Scientist: This site on ribosomal protein uL23 mixes greasy side chains with charged ones. How does a nanobody cover the first kind while satisfying the second?

The target sequence is: MNIHEIIRRPILTEKSVRGNEAGKYTFEVAPGANKLAVKQAVEGIFSVQVRKVNVINIPGRVRRRGRYTYTSARMRKAIVTLAPGQKIDLESLT

The starting nanobody is: QVQLQESGGGLVQPGGSLRLSCAASGTSVGRYAMGWYRQAPGKERELVASIFGNGKPDYAESVEGRFTISRDNVKNTLYLQMNSLKPEDTAMYYCRDFGYFSWGQGTQVTVSS

Folding the sequences together gives this model.
């Protein structure tokens, strides 16, 4: 898997944006991406030092459309904690 | 806001050369990793070349030795020099900034005799 394909998009919610103030940044990542792969991708893409990575699988949710149900897509996300004094430009992520 | 504009595409004979340009605005081309993707008709978009913030390039095996990625911080432009072009290089080529998750609109490259 190419490291440029590991980080898919930023996740910008009220909770994740608050984390940015503490040097934590949340991304959707490729299925099967491990902590080391995410760390290397973030460091290479953003030219930052990563202190910690937590990866989380978000299960699909059952949803209704009309008279049938379906399961929404699963997502893998990563919460990346940068070394002290490092940041990613929030304006660039909007 | 970041905007990327590609240019330099066109029609060229097999064995020929082209240089693609990607003019950036709203950012510096040296700030984050950037790259070139291509998409041929009926195929998925694929990464062709990338350049990391430290200047290290990386290439798809299919183009290594023939393509060179570079950037010019004065002109704020990313380049893709394409040599020894083959018909299979025919595609729409897209500039990408990985840090801003931004795409250009694409420039067409057509290689045919």
């Amino acid at each position: 898997m190419n490291i440029h394909e590991i980080i898919r998009r930023p996740i910008l919610t009220e909770k994740s944006v608050r984390g940015n103030e503490a040097g934590k940044y949340t991304f959707e990542v490729a299925p099967g991406a491990n902590k080391l792969a995410v760390k290397q991708a973030v460091e290479g893409i953003f030219s930052v030092q990563v202190r910690k990575v937590n990866v989380i699988n978000i299960p699909g949710r059952v949803r209704r459309r009309g008279r049938y149900t379906y399961t929404s897509a699963r997502m893998r996300k990563a919460i990346v904690t940068l070394a002290p004094g490092q940041k990613i430009d929030l304006e660039s992520l909007t | 806001q970041v905007q990327l504009q590609e240019s330099g595409g066109g029609l060229v004979q097999p064995g020929g050369s082209l240089r693609l340009s990607c003019a950036a605005s709203g950012t510096s081309v040296g700030r984050y990793a950037m790259g070139w993707y291509r998409q041929a008709p009926g195929k998925e978009r694929e990464l062709v070349a990338s350049i990391f913030g430290n200047g290290k390039p990386d290439y798809a095996e299919s183009v290594e030795g023939r393509f060179t990625i570079s950037r010019d911080n004065v002109k704020n432009t990313l380049y893709l020099q394409m040599n020894s072009l083959k018909p299979e290089d025919t595609a729409m080529y897209y500039c990408r900034d990985f840090g801003y998750f931004s795409w250009g609109q694409g420039t067409q490259v057509t290689v045919s005799s």

Colleague: Every structure and effect here is computed, with no binding measurements behind it. Numbering runs sequentially along each chain, without an antibody scheme. Each variant is compared with the template, the best design so far.

Scientist: Would you expect A33K/F52Y to help the binder engage the target?

Colleague: No, it should hinder engagement greatly. In the template, CDR1's Ala33 rests against target Ile45 and makes a backbone hydrogen bond with it, while CDR2's Phe52 covers target Ile3, His4 and Gly44. The variant has no reliable pose, so neither mutation can be singled out.

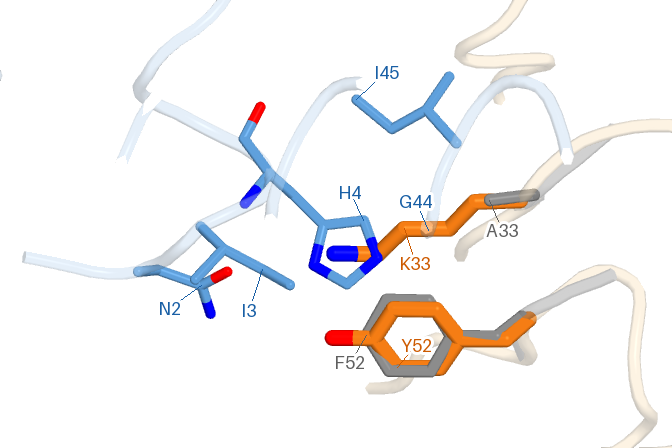
A33K/F52Y overlaid on the template's pose near target His4, Gly44 and Ile45, with old side chains gray, new ones orange and target residues blue. The close-ups each come from a single predicted structure, whose polar contacts are dashed; the discussion ignores those that don't recur across predictions.

Scientist: Is G99R/Y100F bad news for binding?

Colleague: Yes, predicted binding suffers badly. In CDR3, Gly99 grazes target Ile45, Phe46 and Leu93, and Tyr100 lies against target Ser92. No dependable pose emerges, but arginine may be too bulky and charged for that greasy spot.

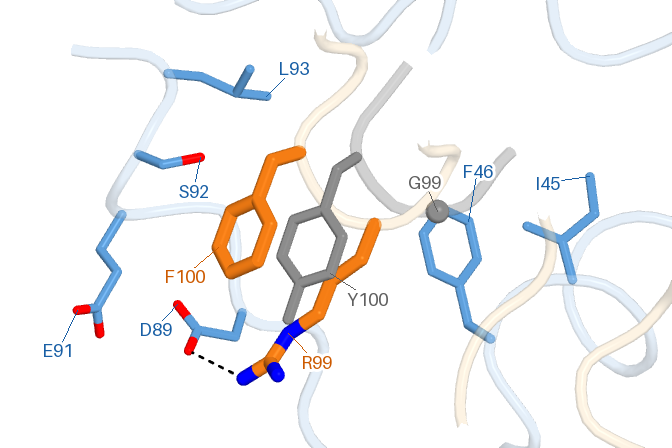
G99R/Y100F near target Ile45, Phe46, Ser92 and Leu93.

Scientist: If I order R31M/G99Y, should it bind better or worse?

Colleague: Far worse, by prediction, with no settled pose. Methionine cannot keep the salt bridge from CDR1's Arg31 to target Asp89, and tyrosine puts a large ring where the binder had no side chain. Either could contribute.

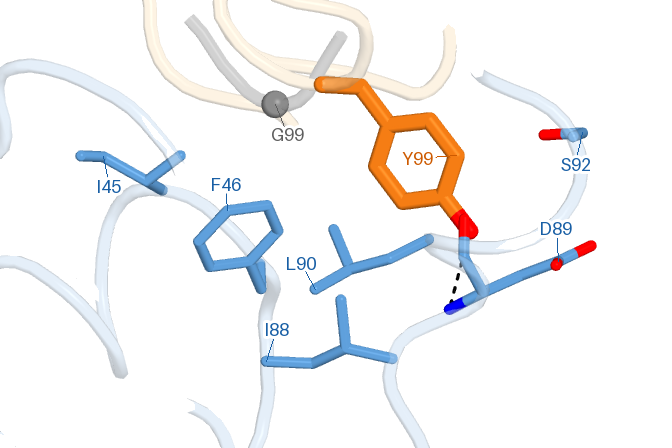
G99Y near target Ile45, Phe46 and Asp89.

Scientist: Which binds more tightly, A33P/F101L or the template?

Colleague: The template is predicted to, by a wide margin; the variant's placement is uncertain. Proline lacks the amide hydrogen that binder position 33 may donate to target Ile45. Leucine also shrinks CDR3's Phe101, whose ring nestles among target Ile7, Arg8, Arg9, Pro10, Phe27, Phe46 and Leu93.

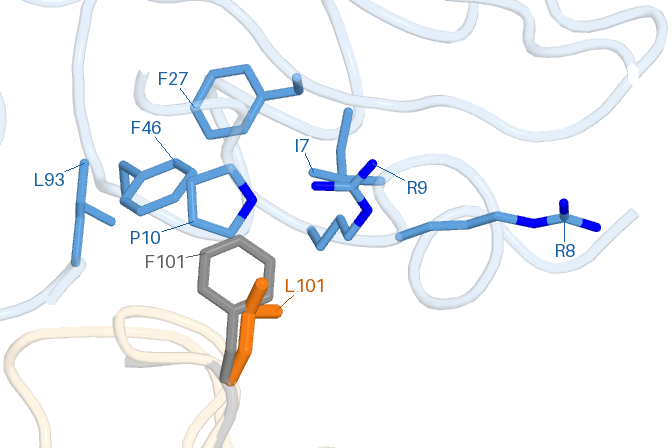
F101L overlaid on the template's pose near target Pro10, Phe27 and Phe46.

Scientist: Should R96W/G99Y help engagement?

Colleague: No, it should hinder it severely, and no convincing pose appears. CDR3's Arg96 has no steady target contact in this template, so contacts don't explain its part. Tyrosine at binder position 99 again accompanies a large loss, suggesting crowding.

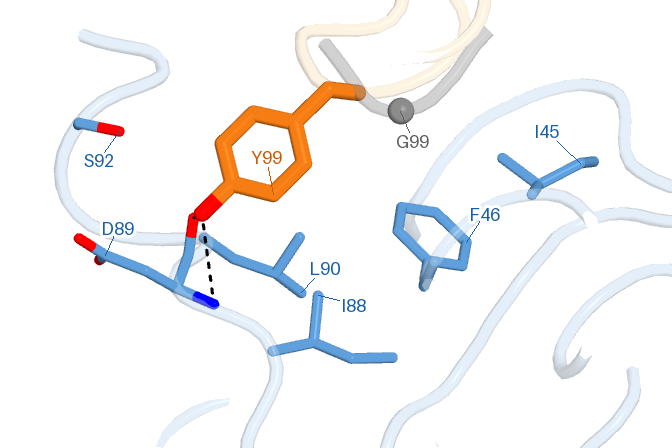
G99Y beside target Phe46, Ile88 and Leu90.

Scientist: Does A33K/Y100N spell trouble?

Colleague: No, predicted binding rises, and this becomes the template. Binder Lys33 keeps the backbone bond and packing with target Ile45, while the smaller Asn100 only brushes target Ser92 and Leu93. Target Glu5 gains a hydrogen bond from framework Tyr37 and a salt bridge from binder Arg96. These may outweigh Phe52 leaving target Ile3 and CDR3's Phe98 leaving target His4. Evidently A33K can be tolerated, despite its earlier showing with F52Y.

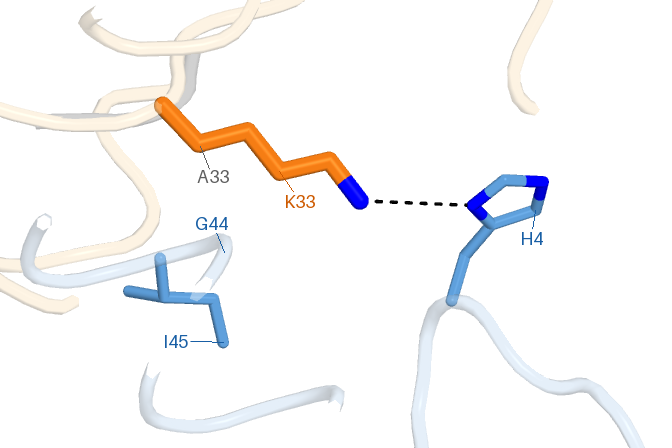
A33K beside target His4, Gly44 and Ile45.

Scientist: Would K33R/F98L be a better or worse order?

Colleague: Worse; modelled binding drops. Binder Arg33 keeps the Ile45 contacts and adds packing against target Gly44, and Leu98 still touches target Ile45, as Phe98 does. The contacts don't explain the decline.

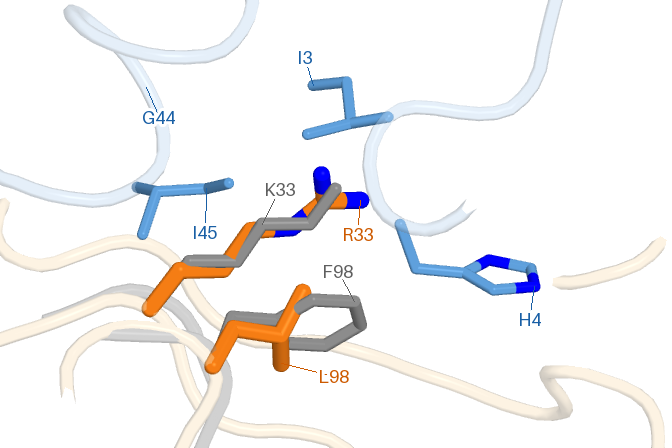
K33R/F98L near target His4, Gly44 and Ile45.

Scientist: Compare G53K/F101H with the template: which holds tighter?

Colleague: The template, by far, in the predictions. CDR2's Gly53 only skims target Ser47, and lysine adds bulk there. Histidine offers a smaller, more polar ring to the largely hydrophobic patch around binder Phe101. With no trustworthy pose, both remain suspects.

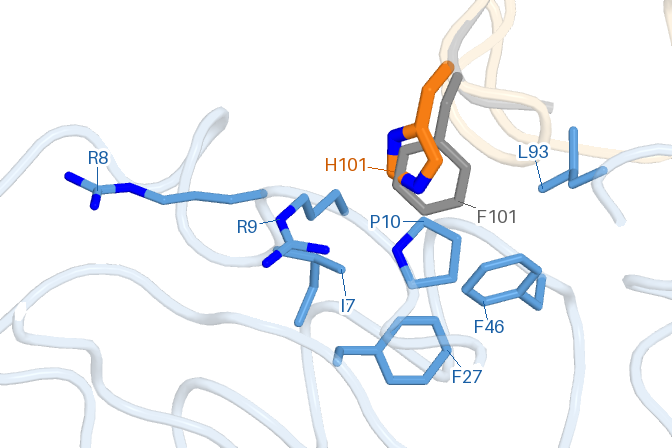
F101H overlaid on the template's pose near target Ile7, Phe27 and Leu93.

Scientist: Would you expect F52Y/F98G to help?

Colleague: No, it should hurt greatly, leaving the pose unresolved. Binder Phe52 sits against target Gly44, and tyrosine keeps that ring. Glycine removes the side chain covering target Ile45 and may loosen CDR3, which seems the likelier cause.

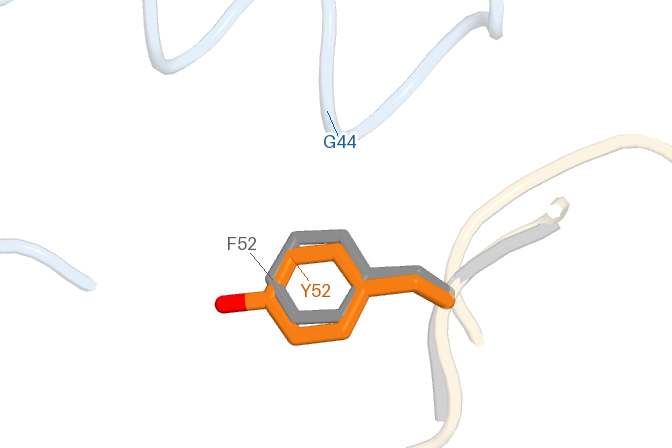
F52Y overlaid on the template's pose beside target Gly44.

Scientist: Is S28T/R31K bad news?

Colleague: No, predicted binding improves, so both mutations join the template. Binder Lys31 keeps the positive charge and the salt bridge to target Asp89. Neither serine nor threonine at CDR1 position 28 touches the target steadily, so the contacts leave the gain unexplained.

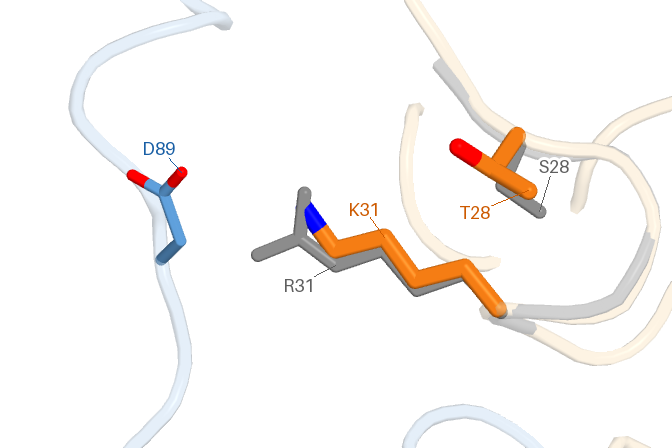
S28T/R31K with target Asp89.

Scientist: And ordering Y32R/F101L: better or worse?

Colleague: Much worse, as computed, with no credible pose. CDR1's Tyr32 and CDR3's Phe101 both lean on target Phe46. Replacing both aromatic rings, one with a charge, plausibly undoes that hydrophobic packing.

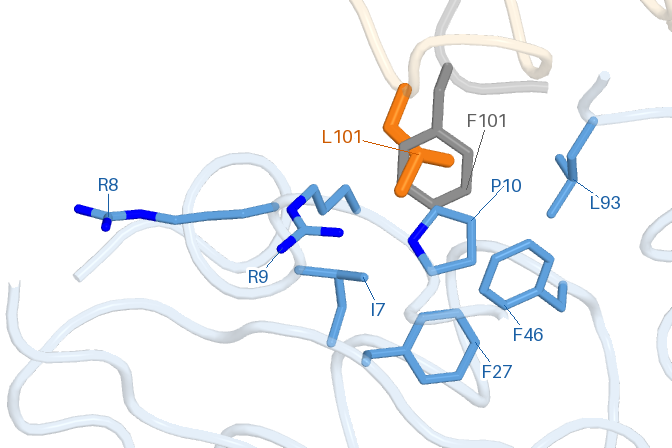
F101L among target Pro10, Phe27, Phe46 and Leu93.

Scientist: Which is tighter, G30S/K33A or the template?

Colleague: The template is predicted to be. Binder position 30 makes no steady contact either way, and Ala33 retains the hold on target Ile45. Binder Ser50 picks up a hydrogen bond and packing with target His4, and Phe52 returns to target Ile3, but both bonds to target Glu5 vanish. This largely reverses the shift seen with A33K/Y100N, suggesting that Lys33 favors the arrangement that reaches Glu5.

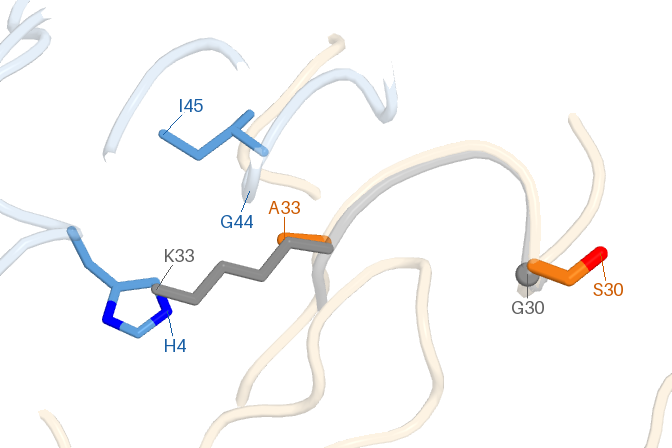
G30S/K33A near target His4, Gly44 and Ile45.

Scientist: Should F52L/G99A help the binder engage?

Colleague: No, it should hinder it. Binder Leu52 still meets target Gly44, and Ala99 now presses on target Phe46. Lys33 gains a hydrogen bond to target His4 and packing against Gly44, and Asn100 settles against target Leu93, but Lys31 loses target Asp89. More contacts need not mean a better fit: the lost ring or added methyl may shift the binder unfavorably.

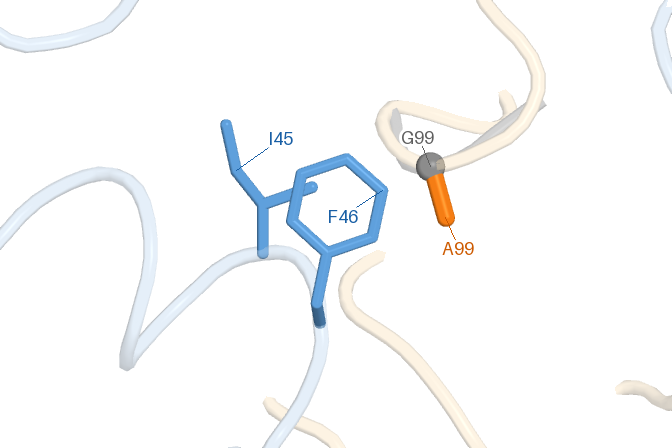
G99A beside target Ile45 and Phe46.

Scientist: Is G99S/F101Y bad for binding?

Colleague: Yes, predicted binding falls steeply, and no firm pose remains. Each mutation brings a hydroxyl toward the greasy surface around target Phe46, where burying it without a partner could be costly.

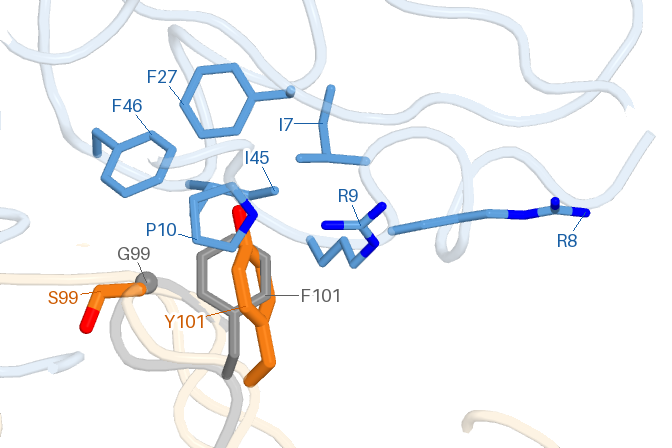
G99S/F101Y overlaid on the template's pose near target Phe27, Ile45 and Phe46.

Scientist: If I order F52Y/P57I, is that better or worse?

Colleague: Better; predicted binding improves, making this the template. Binder Tyr52 stays against target Gly44, and CDR2's Ile57, like the proline, has no steady contact. Target His4 gains a hydrogen bond from Lys33 and packing from Phe98, though Lys31 loses its salt bridge to target Asp89. F52Y also appeared in large losses, so its effect may depend on its companions; neither mutation alone earns the credit.

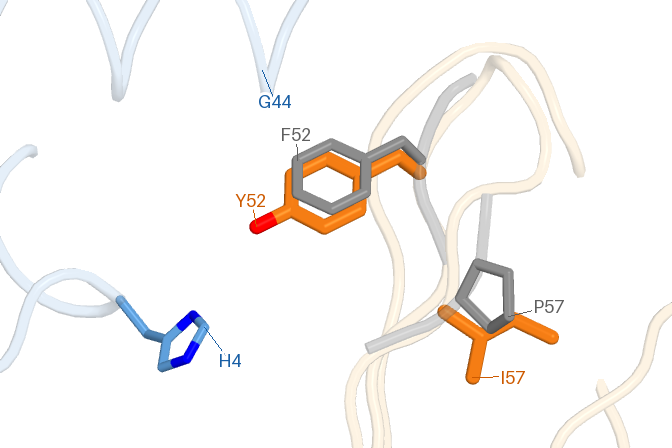
F52Y/P57I near target His4 and Gly44.

Scientist: Between G99Q/F101S and the template, which binds more tightly?

Colleague: The template, with a large predicted lead; the variant has no clear pose. Serine probably leaves Phe101's hydrophobic seat empty, while glutamine adds polar bulk where binder Gly99 skirts target Ile45 and Phe46.

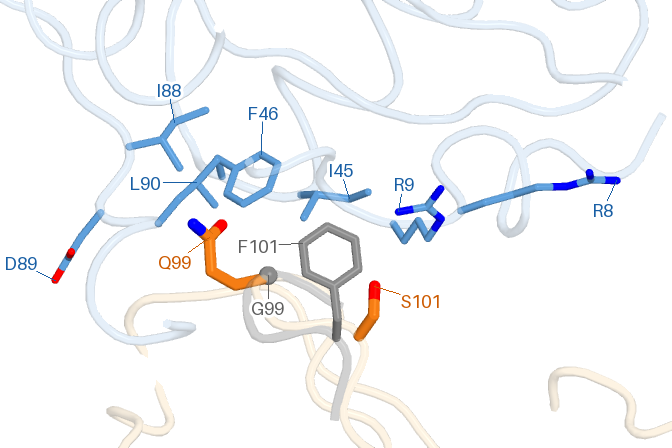
G99Q/F101S overlaid on the template's pose near target Arg8, Arg9, Ile45 and Phe46.

Scientist: Which design is best overall?

Colleague: The one carrying S28T/R31K/A33K/F52Y/P57I/Y100N. It is predicted to bind far better than the start, with a confidently modelled interface.

Its sequence is: QVQLQESGGGLVQPGGSLRLSCAASGTTVGKYKMGWYRQAPGKERELVASIYGNGKIDYAESVEGRFTISRDNVKNTLYLQMNSLKPEDTAMYYCRDFGNFSWGQGTQVTVSS

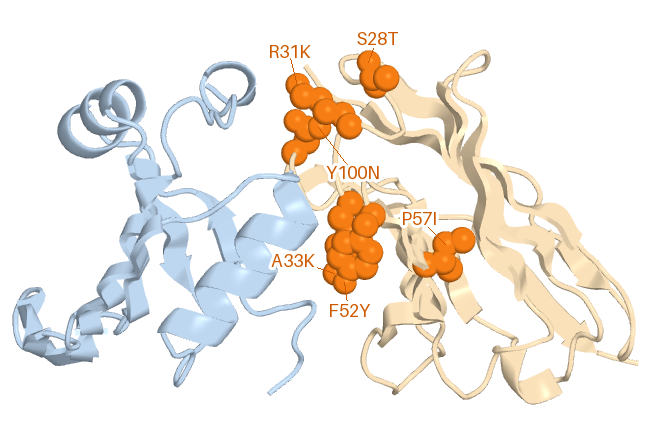
The whole final complex, with the target pale blue, the binder pale orange and side chains that differ from the start as orange spheres.

Scientist: So what does this target want from a binder?

Colleague: The predictions favor an aromatic core: binder Phe101 in the patch around target Pro10, Phe27 and Phe46, Tyr32 against Phe46, Phe98 over His4 and Ile45, and Tyr52 against Gly44. Framework Leu47 also covers target His4.

Around that core, they favor polar partners: binder Lys33 bonding to target His4 and the Ile45 backbone, and Tyr37 and Arg96 holding target Glu5. The salt bridge to target Asp89 appears dispensable, as does a ring at binder position 100.

They disfavor replacing binder Phe101, adding a side chain at Gly99, shrinking Phe98 or putting proline at position 33. Those mutations always came paired with another, so each warning remains an inference.